The target is an IPExxxVDY family protein from Flavobacterium.

Target sequence: MIIGNKENFAIEFEKLNSNPEMGYGKLWLQNNFFGTKEDLIYLNGYLLSLLDEILNAKIITLNIEDKNPIELFNFLKYFGRNYLILGSTFTDDFEAYCYKSNEKIFLIWKLREVEMIFDELKNYDREIQFCNANYIEIKIVKEDFINQLNKA

Starting binder sequence: MTLAEFLWEVLKAGKKTPRRMLKNGMRWAVLIGYTEEEIVEIVNAFIEAVGNEEDREALKKVDLEDIFEELR

Predicted starting complex, target first:
């Protein structure tokens, strides 16, 4: 099941039939995915916690537009936990940072140099991914996801 | 759903390393409100109940305190 639009912001997920509180899911921003559908997770808590981290991202008002993605990643990393994404098991495979600017959420992430146990990630782009989406659209997608989780 | 049930589902899925499997269940347990003492007791009981000897021995090697440090 997909909620939202992969070109903008979307959640792709599937409930585990034997235990529907568990399942698989990943996020889409600008046709790039974050996470993997091969990782069995607690759907309700892990994805909702991740969405809450993203929606509550700290605001950057400084002009950072002169930074290329590598420079931006290192800048955000320098501030430690200020912009770090910690939610879900996605951070086992990805190092990710998030900030809010001008009513947009910016997510920047990199595949970690660790043992790849998921087939979907074996050919994943090793370069830094830098994407954004409108805050309001992420919020609408989160509410639709909550409604889908509440359906049996 | 109990922590033991969560861990059995993750074990059946078969995709994770021993450490990632236990970390997944321990993260869930912390989120739901288990104490760290309860988590250690249940995880150790789960490991002893794993029938495959190779899987059981690999799970026993996992440092649970290292996982708690990461989750805090």
């Amino acid at each position: 099941m997909i909620i939202g639009n992969k070109e903008n912001f979307a959640i792709e997920f599937e409930k585990l039939n034997s235990n529907p509180e568990m399942g698989y899911g990943k996020l889409w921003l600008q046709n790039n995915f974050f996470g993997t559908k091969e990782d069995l997770i607690y759907l309700n808590g892990y994805l909702l916690s991740l969405l809450d981290e993203i929606l509550n991202a700290k605001i950057i008002t400084l002009n950072i537009e002169d930074k290329n993605p590598i420079e931006l990643f290192n800048f955000l990393k320098y501030f430690g936990r200020n912009y770090l994404i910690l939610g879900s098991t996605f951070t086992d495979d990805f190092e990710a940072y998030c900030y809010k600017s001008n009513e947009k959420i910016f997510l920047i992430w990199k595949l970690r140099e660790v043992e790849m146990i998921f087939d979907e990630l074996k050919n994943y782009d090793r370069e830094i991914q830098f994407c954004n989406a409108n805050y309001i659209e992420i919020k609408i997608v989160k509410e639709d996801f909550i409604n889908q989780l509440n359906k049996a | 759903m109990t922590l033991a049930e969560f861990l059995w589902e993750v074990l059946k899925a078969g995709k994770k390393t021993p450490r990632r499997m236990l970390k997944n269940g321990m993260r869930w347990a912390v989120l739901i409100g288990y104490t760290e003492e309860e988590i250690v007791e249940i995880v150790n009981a789960f490991i002893e109940a794993v029938g495959n000897e190779e899987d059981r021995e690999a799970l026993k090697k996992v440092d649970l305190e290292d996982i708690f440090e990461e989750l805090r």

Every structure and binding outcome here is a computed prediction, not a measurement.

## Candidate 1: K16Y, N24I

With K16Y and N24I introduced, the binder's predicted affinity falls. In the starting design, loop residue K16 forms a salt bridge with target D39, while N24 on helix 2 hydrogen-bonds to the target's Y46 and L40 backbone. Tyrosine lacks the charge and isoleucine the polar amide, so either could be responsible. The candidate cannot be docked reliably, and the starting design remains the incumbent, the best so far.

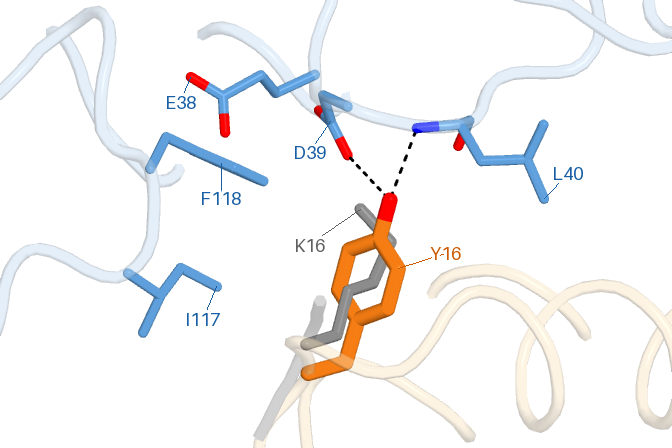
K16Y near target D39, I117 and F118, with the old side chain gray, the new one orange and target residues blue. Each close-up shows one of several predicted models, with close polar atoms joined by dashes; some don't hold up in repeat predictions, and the text doesn't count them.

## Candidate 2: T17W, K23R

Following T17W and K23R, the binder is expected to bind much less tightly. Its loop residue T17 only grazes target I117, and K23 on helix 2 pairs with target D92. Arginine keeps the charge but changes its reach and shape, while tryptophan adds considerable bulk. Without a dependable model of the complex, the cause stays open.

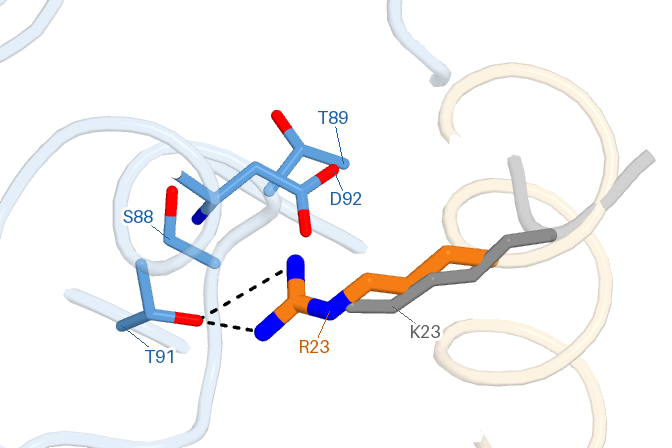
K23R beside target T89 and D92.

## Candidate 3: E9R, L31V, E70Q

For E9R, L31V and E70Q, the prediction is a large loss of affinity. Binder E9 on helix 1 rests against target M22, and L31 on helix 2 covers target G45 and Y46. Valine may be too short for that job. Neutralizing E70 on helix 5 should ease repulsion from target D92, but no convincing binding mode emerges to show it.

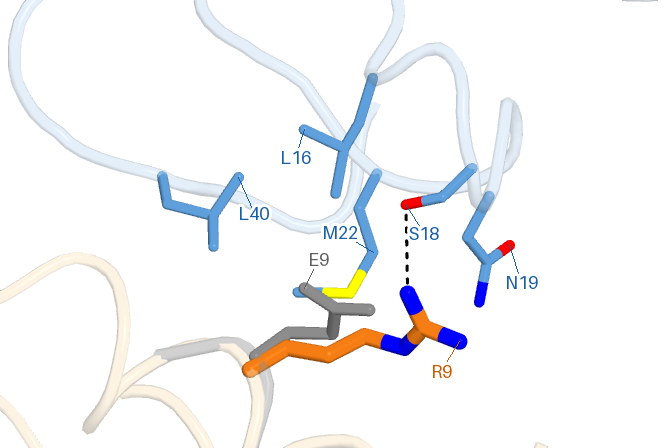
E9R near target N19, M22 and L40.

## Candidate 4: E9R, W28E

Once E9R and W28E are introduced, the modelled interaction weakens sharply. The binder's W28 on helix 2 lies against target Y42 and Y46, an aromatic surface that probably suits a carboxylate poorly. The new placement is uncertain, however, and E9R could share the blame.

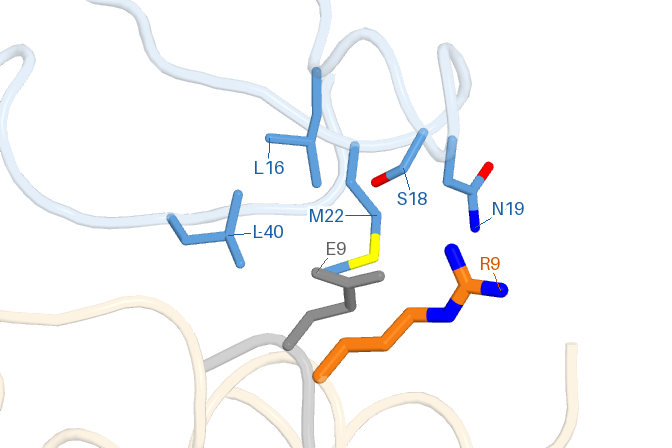
E9R with target S18, N19 and M22.

## Candidate 5: E9L, E70D, R72G

The combination of E9L, E70D and R72G sends predicted affinity down. Binder L9 touches target N19 instead of M22, and leaving that methionine may be the cost. The shorter D70 no longer sits close to target D92, while the binder's terminal residue still just skims target R81. Relieving the like-charge pairing is not enough here.

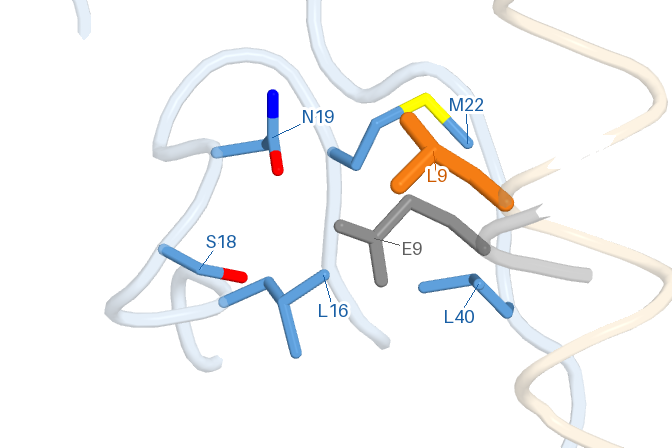
E9L near target N19 and M22.

## Candidate 6: R27F, W28F

With R27F and W28F introduced, computed affinity rises. Both helix 2 positions keep their target partners: F27 meets Y46 and S88, while F28 meets Y42 and Y46 and retains its backbone hydrogen bond to Y46. Binder F6 also gains contact with target I41. The paired phenyl rings plausibly fit the tyrosines more snugly, though neither mutation can be credited alone. This becomes the incumbent.

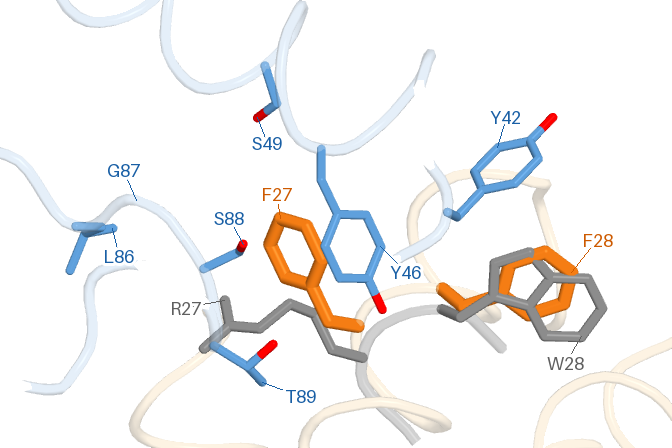
R27F and W28F beside target Y42, Y46 and S88.

## Candidate 7: A13I, L31R

Following A13I and L31R, the binder should hold the target far less tightly, according to the prediction. Binder I13 on helix 1 touches target L40, just as alanine does. R31 still reaches target G45 but loses Y46. Giving up nonpolar cover on that ring is a likely cost, although isoleucine could also be a tight fit.

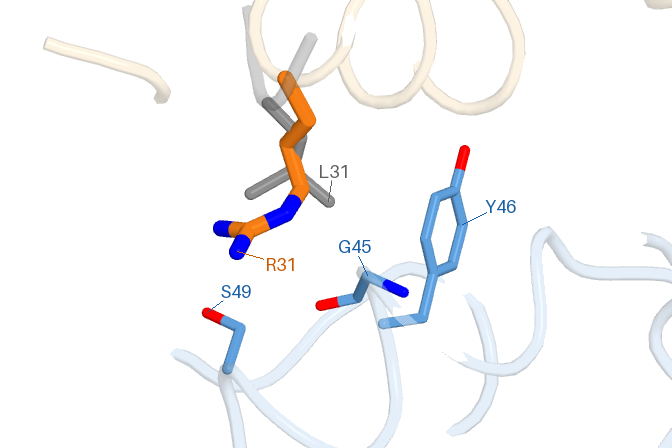
L31R near target G45, Y46 and S49.

## Candidate 8: K15G, R20N, F28W

For K15G, R20N and F28W, the forecast is a steep drop in affinity. In the binder's loop, G15 forfeits a salt bridge to target E38. On helix 2, N20 merely touches target T89, whereas arginine hydrogen-bonds to its backbone, pairs with D93 and leans on I117. Restoring W28 keeps that position's contacts, but binder F6 loses target I41. The missing positive charges seem the likeliest explanation on so acidic a surface.

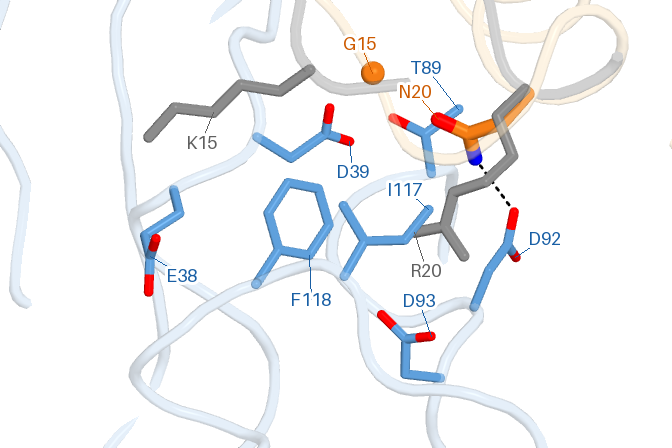
R20N and K15G near target E38, T89, D93 and I117.

## Candidate 9: E9P, L31M, E54K

Once E9P, L31M and E54K are introduced, the predicted interaction strengthens. Binder P9 stays against target M22, now with a compact nonpolar ring. M31 keeps target G45 and Y46 and adds Y42, suggesting that its long, flexible side chain covers the patch better. K54 on helix 4 makes no lasting contact with the target. All three mutations pass into the new incumbent.

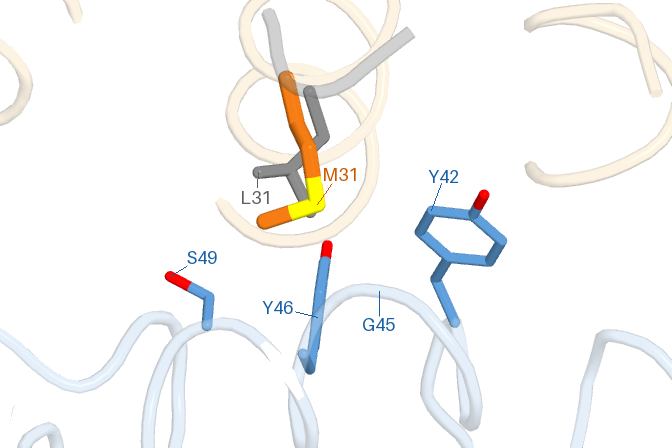
L31M with target Y42, G45 and Y46.

## Candidate 10: K16S, M21I, F68L

Together, K16S, M21I and F68L move computed affinity up. Binder S16 gives up the salt bridge to target D39, and neither I21 on helix 2 nor L68 on helix 5 steadily engages the target. The gains appear nearby: binder T17 settles against target I117, K23 contacts T89, and R20 hydrogen-bonds to the T89 backbone. The loop and helix may be seating better, though the contacts do not reveal which mutation helps. This candidate takes over as incumbent.

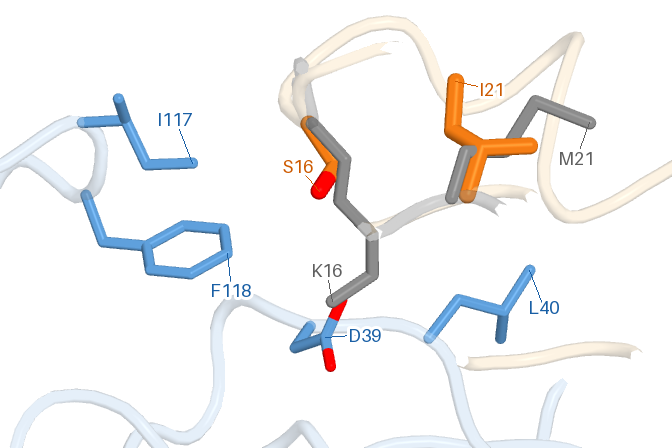
K16S and M21I, with target D39, I117 and F118.

## Candidate 11: F6W, R20I

With F6W and R20I introduced, predicted affinity plunges, and the model finds no trustworthy arrangement. The incumbent's F6 on helix 1 nestles among target M22, I41 and Y42, where tryptophan may be too large. Isoleucine at binder position 20 cannot reproduce arginine's bonds to target D93 and T89, echoing candidate 8.

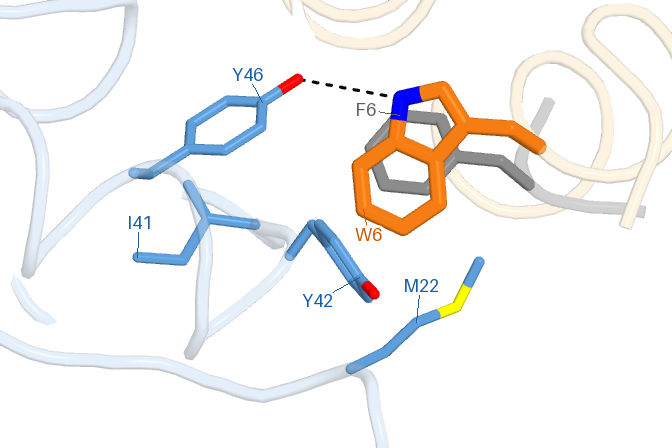
F6W among target M22, I41 and Y42.

## Candidate 12: A13E, S16K, N24D

Following A13E, S16K and N24D, much looser binding is expected. Some contacts look attractive: binder E13 hydrogen-bonds to target Y24, and both K16 and R20 form salt bridges with target D39. But binder D24 puts a negative charge near that same aspartate and loses asparagine's side-chain hydrogen bonds to the target's L40 backbone and Y46. Binder K15 and T17 also part from target F118 and I117. These costs apparently outweigh the additions.

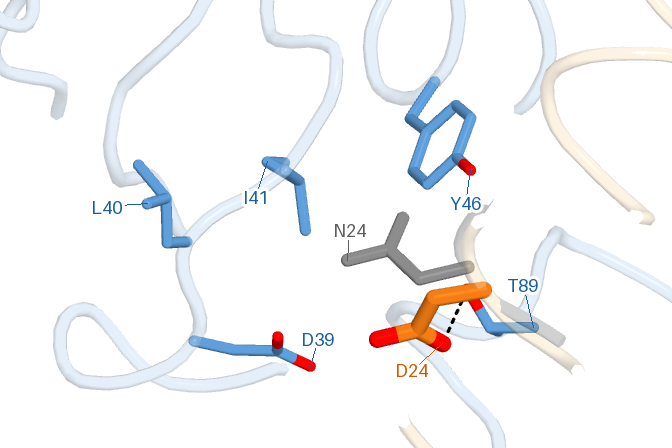
N24D near target D39, L40, Y46 and T89.

## Candidate 13: V10I, K23F, F28L

For V10I, K23F and F28L, the computed outcome is a major loss of affinity. Binder V10 on helix 1 only brushes target M22 and L40. K23F removes the charge that pairs with target D92, and F28L removes the ring facing target Y42 and Y46. Either loss could matter, but the complex is too uncertain to tell.

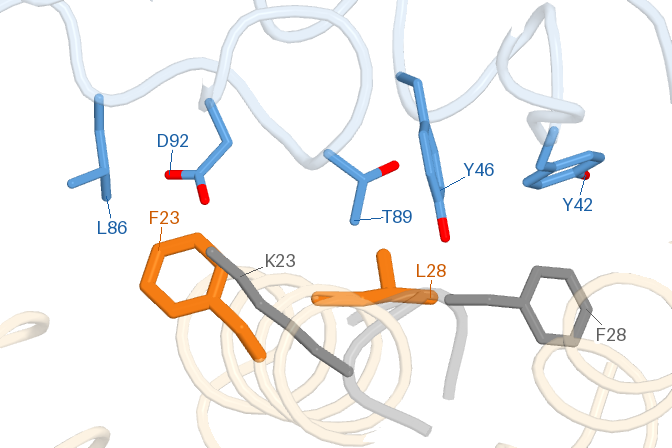
K23F and F28L near target Y42, Y46, T89 and D92.

## Candidate 14: F6Y, F28L

Once F6Y and F28L are introduced, the predicted interaction becomes far weaker, again without a reliable docking. Tyrosine adds a hydroxyl to the binder ring beside target M22, I41 and Y42, where it may lack room or a partner. Leucine's second appearance in a losing candidate hints that binder position 28 needs an aromatic side chain.

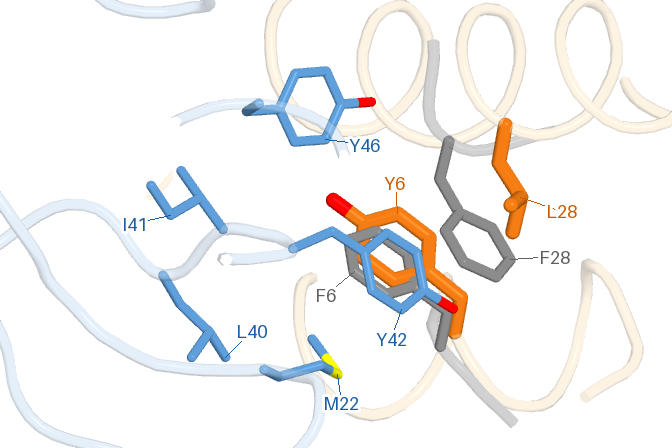
F6Y and F28L with target M22, I41, Y42 and Y46.

## Candidate 15: N24S, F27R, M31L

The trio of N24S, F27R and M31L takes modelled affinity a long way down. Binder S24 still bonds to target Y46 but no longer reaches the L40 backbone. L31 loses target Y42, and R20 loses its hydrogen bond to target T89. Binder R27 adds hydrogen bonds to target S49 and the G87 backbone, yet these do not compensate, perhaps because they merely replace bonds to water.

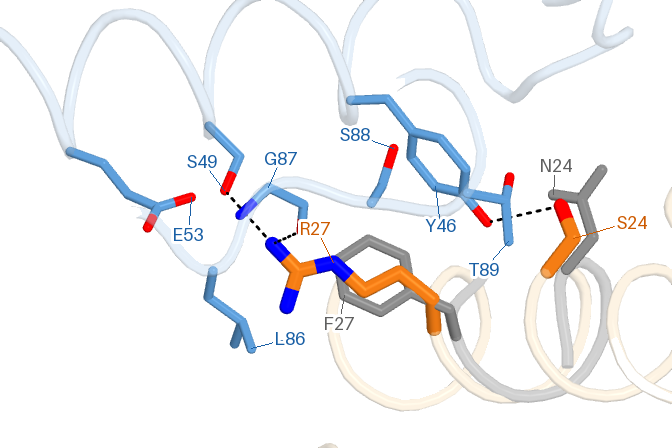
N24S and F27R near target Y46, S49, G87 and T89.

## Candidate 16: F6L, P9G, F27V

With F6L, P9G and F27V introduced, predicted affinity drops heavily. Binder L6 keeps target M22 but loses I41 and Y42, and G9 hardly reaches M22. V27 still meets target Y46 and S88, with a smaller side chain, while binder I32 slips away from Y42. Shrinking all three residues probably leaves the nonpolar surface underfilled.

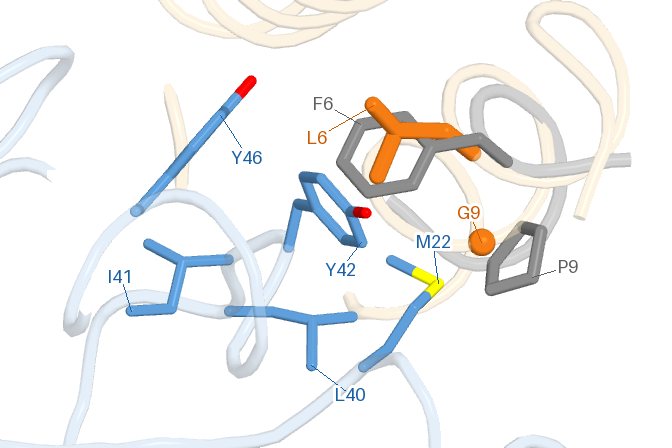
F6L and P9G near target M22, I41 and Y42.

## What the target wants

Candidate 10 is the best design overall, predicted to bind far better than the start through a confidently modelled interface. It carries E9P, K16S, M21I, R27F, W28F, L31M, E54K and F68L.

Final binder sequence: MTLAEFLWPVLKAGKSTPRRILKNGMFFAVMIGYTEEEIVEIVNAFIEAVGNEKDREALKKVDLEDILEELR

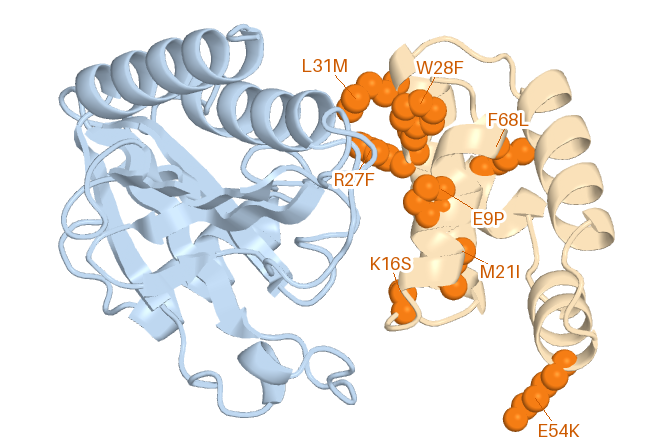
The final complex, with the target pale blue, the binder pale orange and side chains that differ from the start as orange spheres.

Because mutations always arrive in groups, preferences at single positions are inferences. The predictions favor close nonpolar cover of target Y42, G45 and Y46, supplied by binder F27, F28, M31 and I32. Next door, target M22, L40 and I41 suit a plain phenyl ring at binder position 6 and compact side chains at 9 and 13, here proline and alanine.

On the polar side, the predictions favor a neutral asparagine at binder position 24, long enough to hydrogen-bond to both the target's L40 backbone and Y46. Binder K15, R20 and K23 supply positive charges for target E38, D93 and D92, respectively. Position 16 can do without its salt bridge.

The changes to avoid, as modelled, are shrinking or charging the nonpolar residues that face the target's tyrosines, enlarging F6, stripping those three positive charges, and placing an acid at binder position 24 near target D39. Extra hydrogen bonds and salt bridges do not rescue the candidates that disturb these central contacts.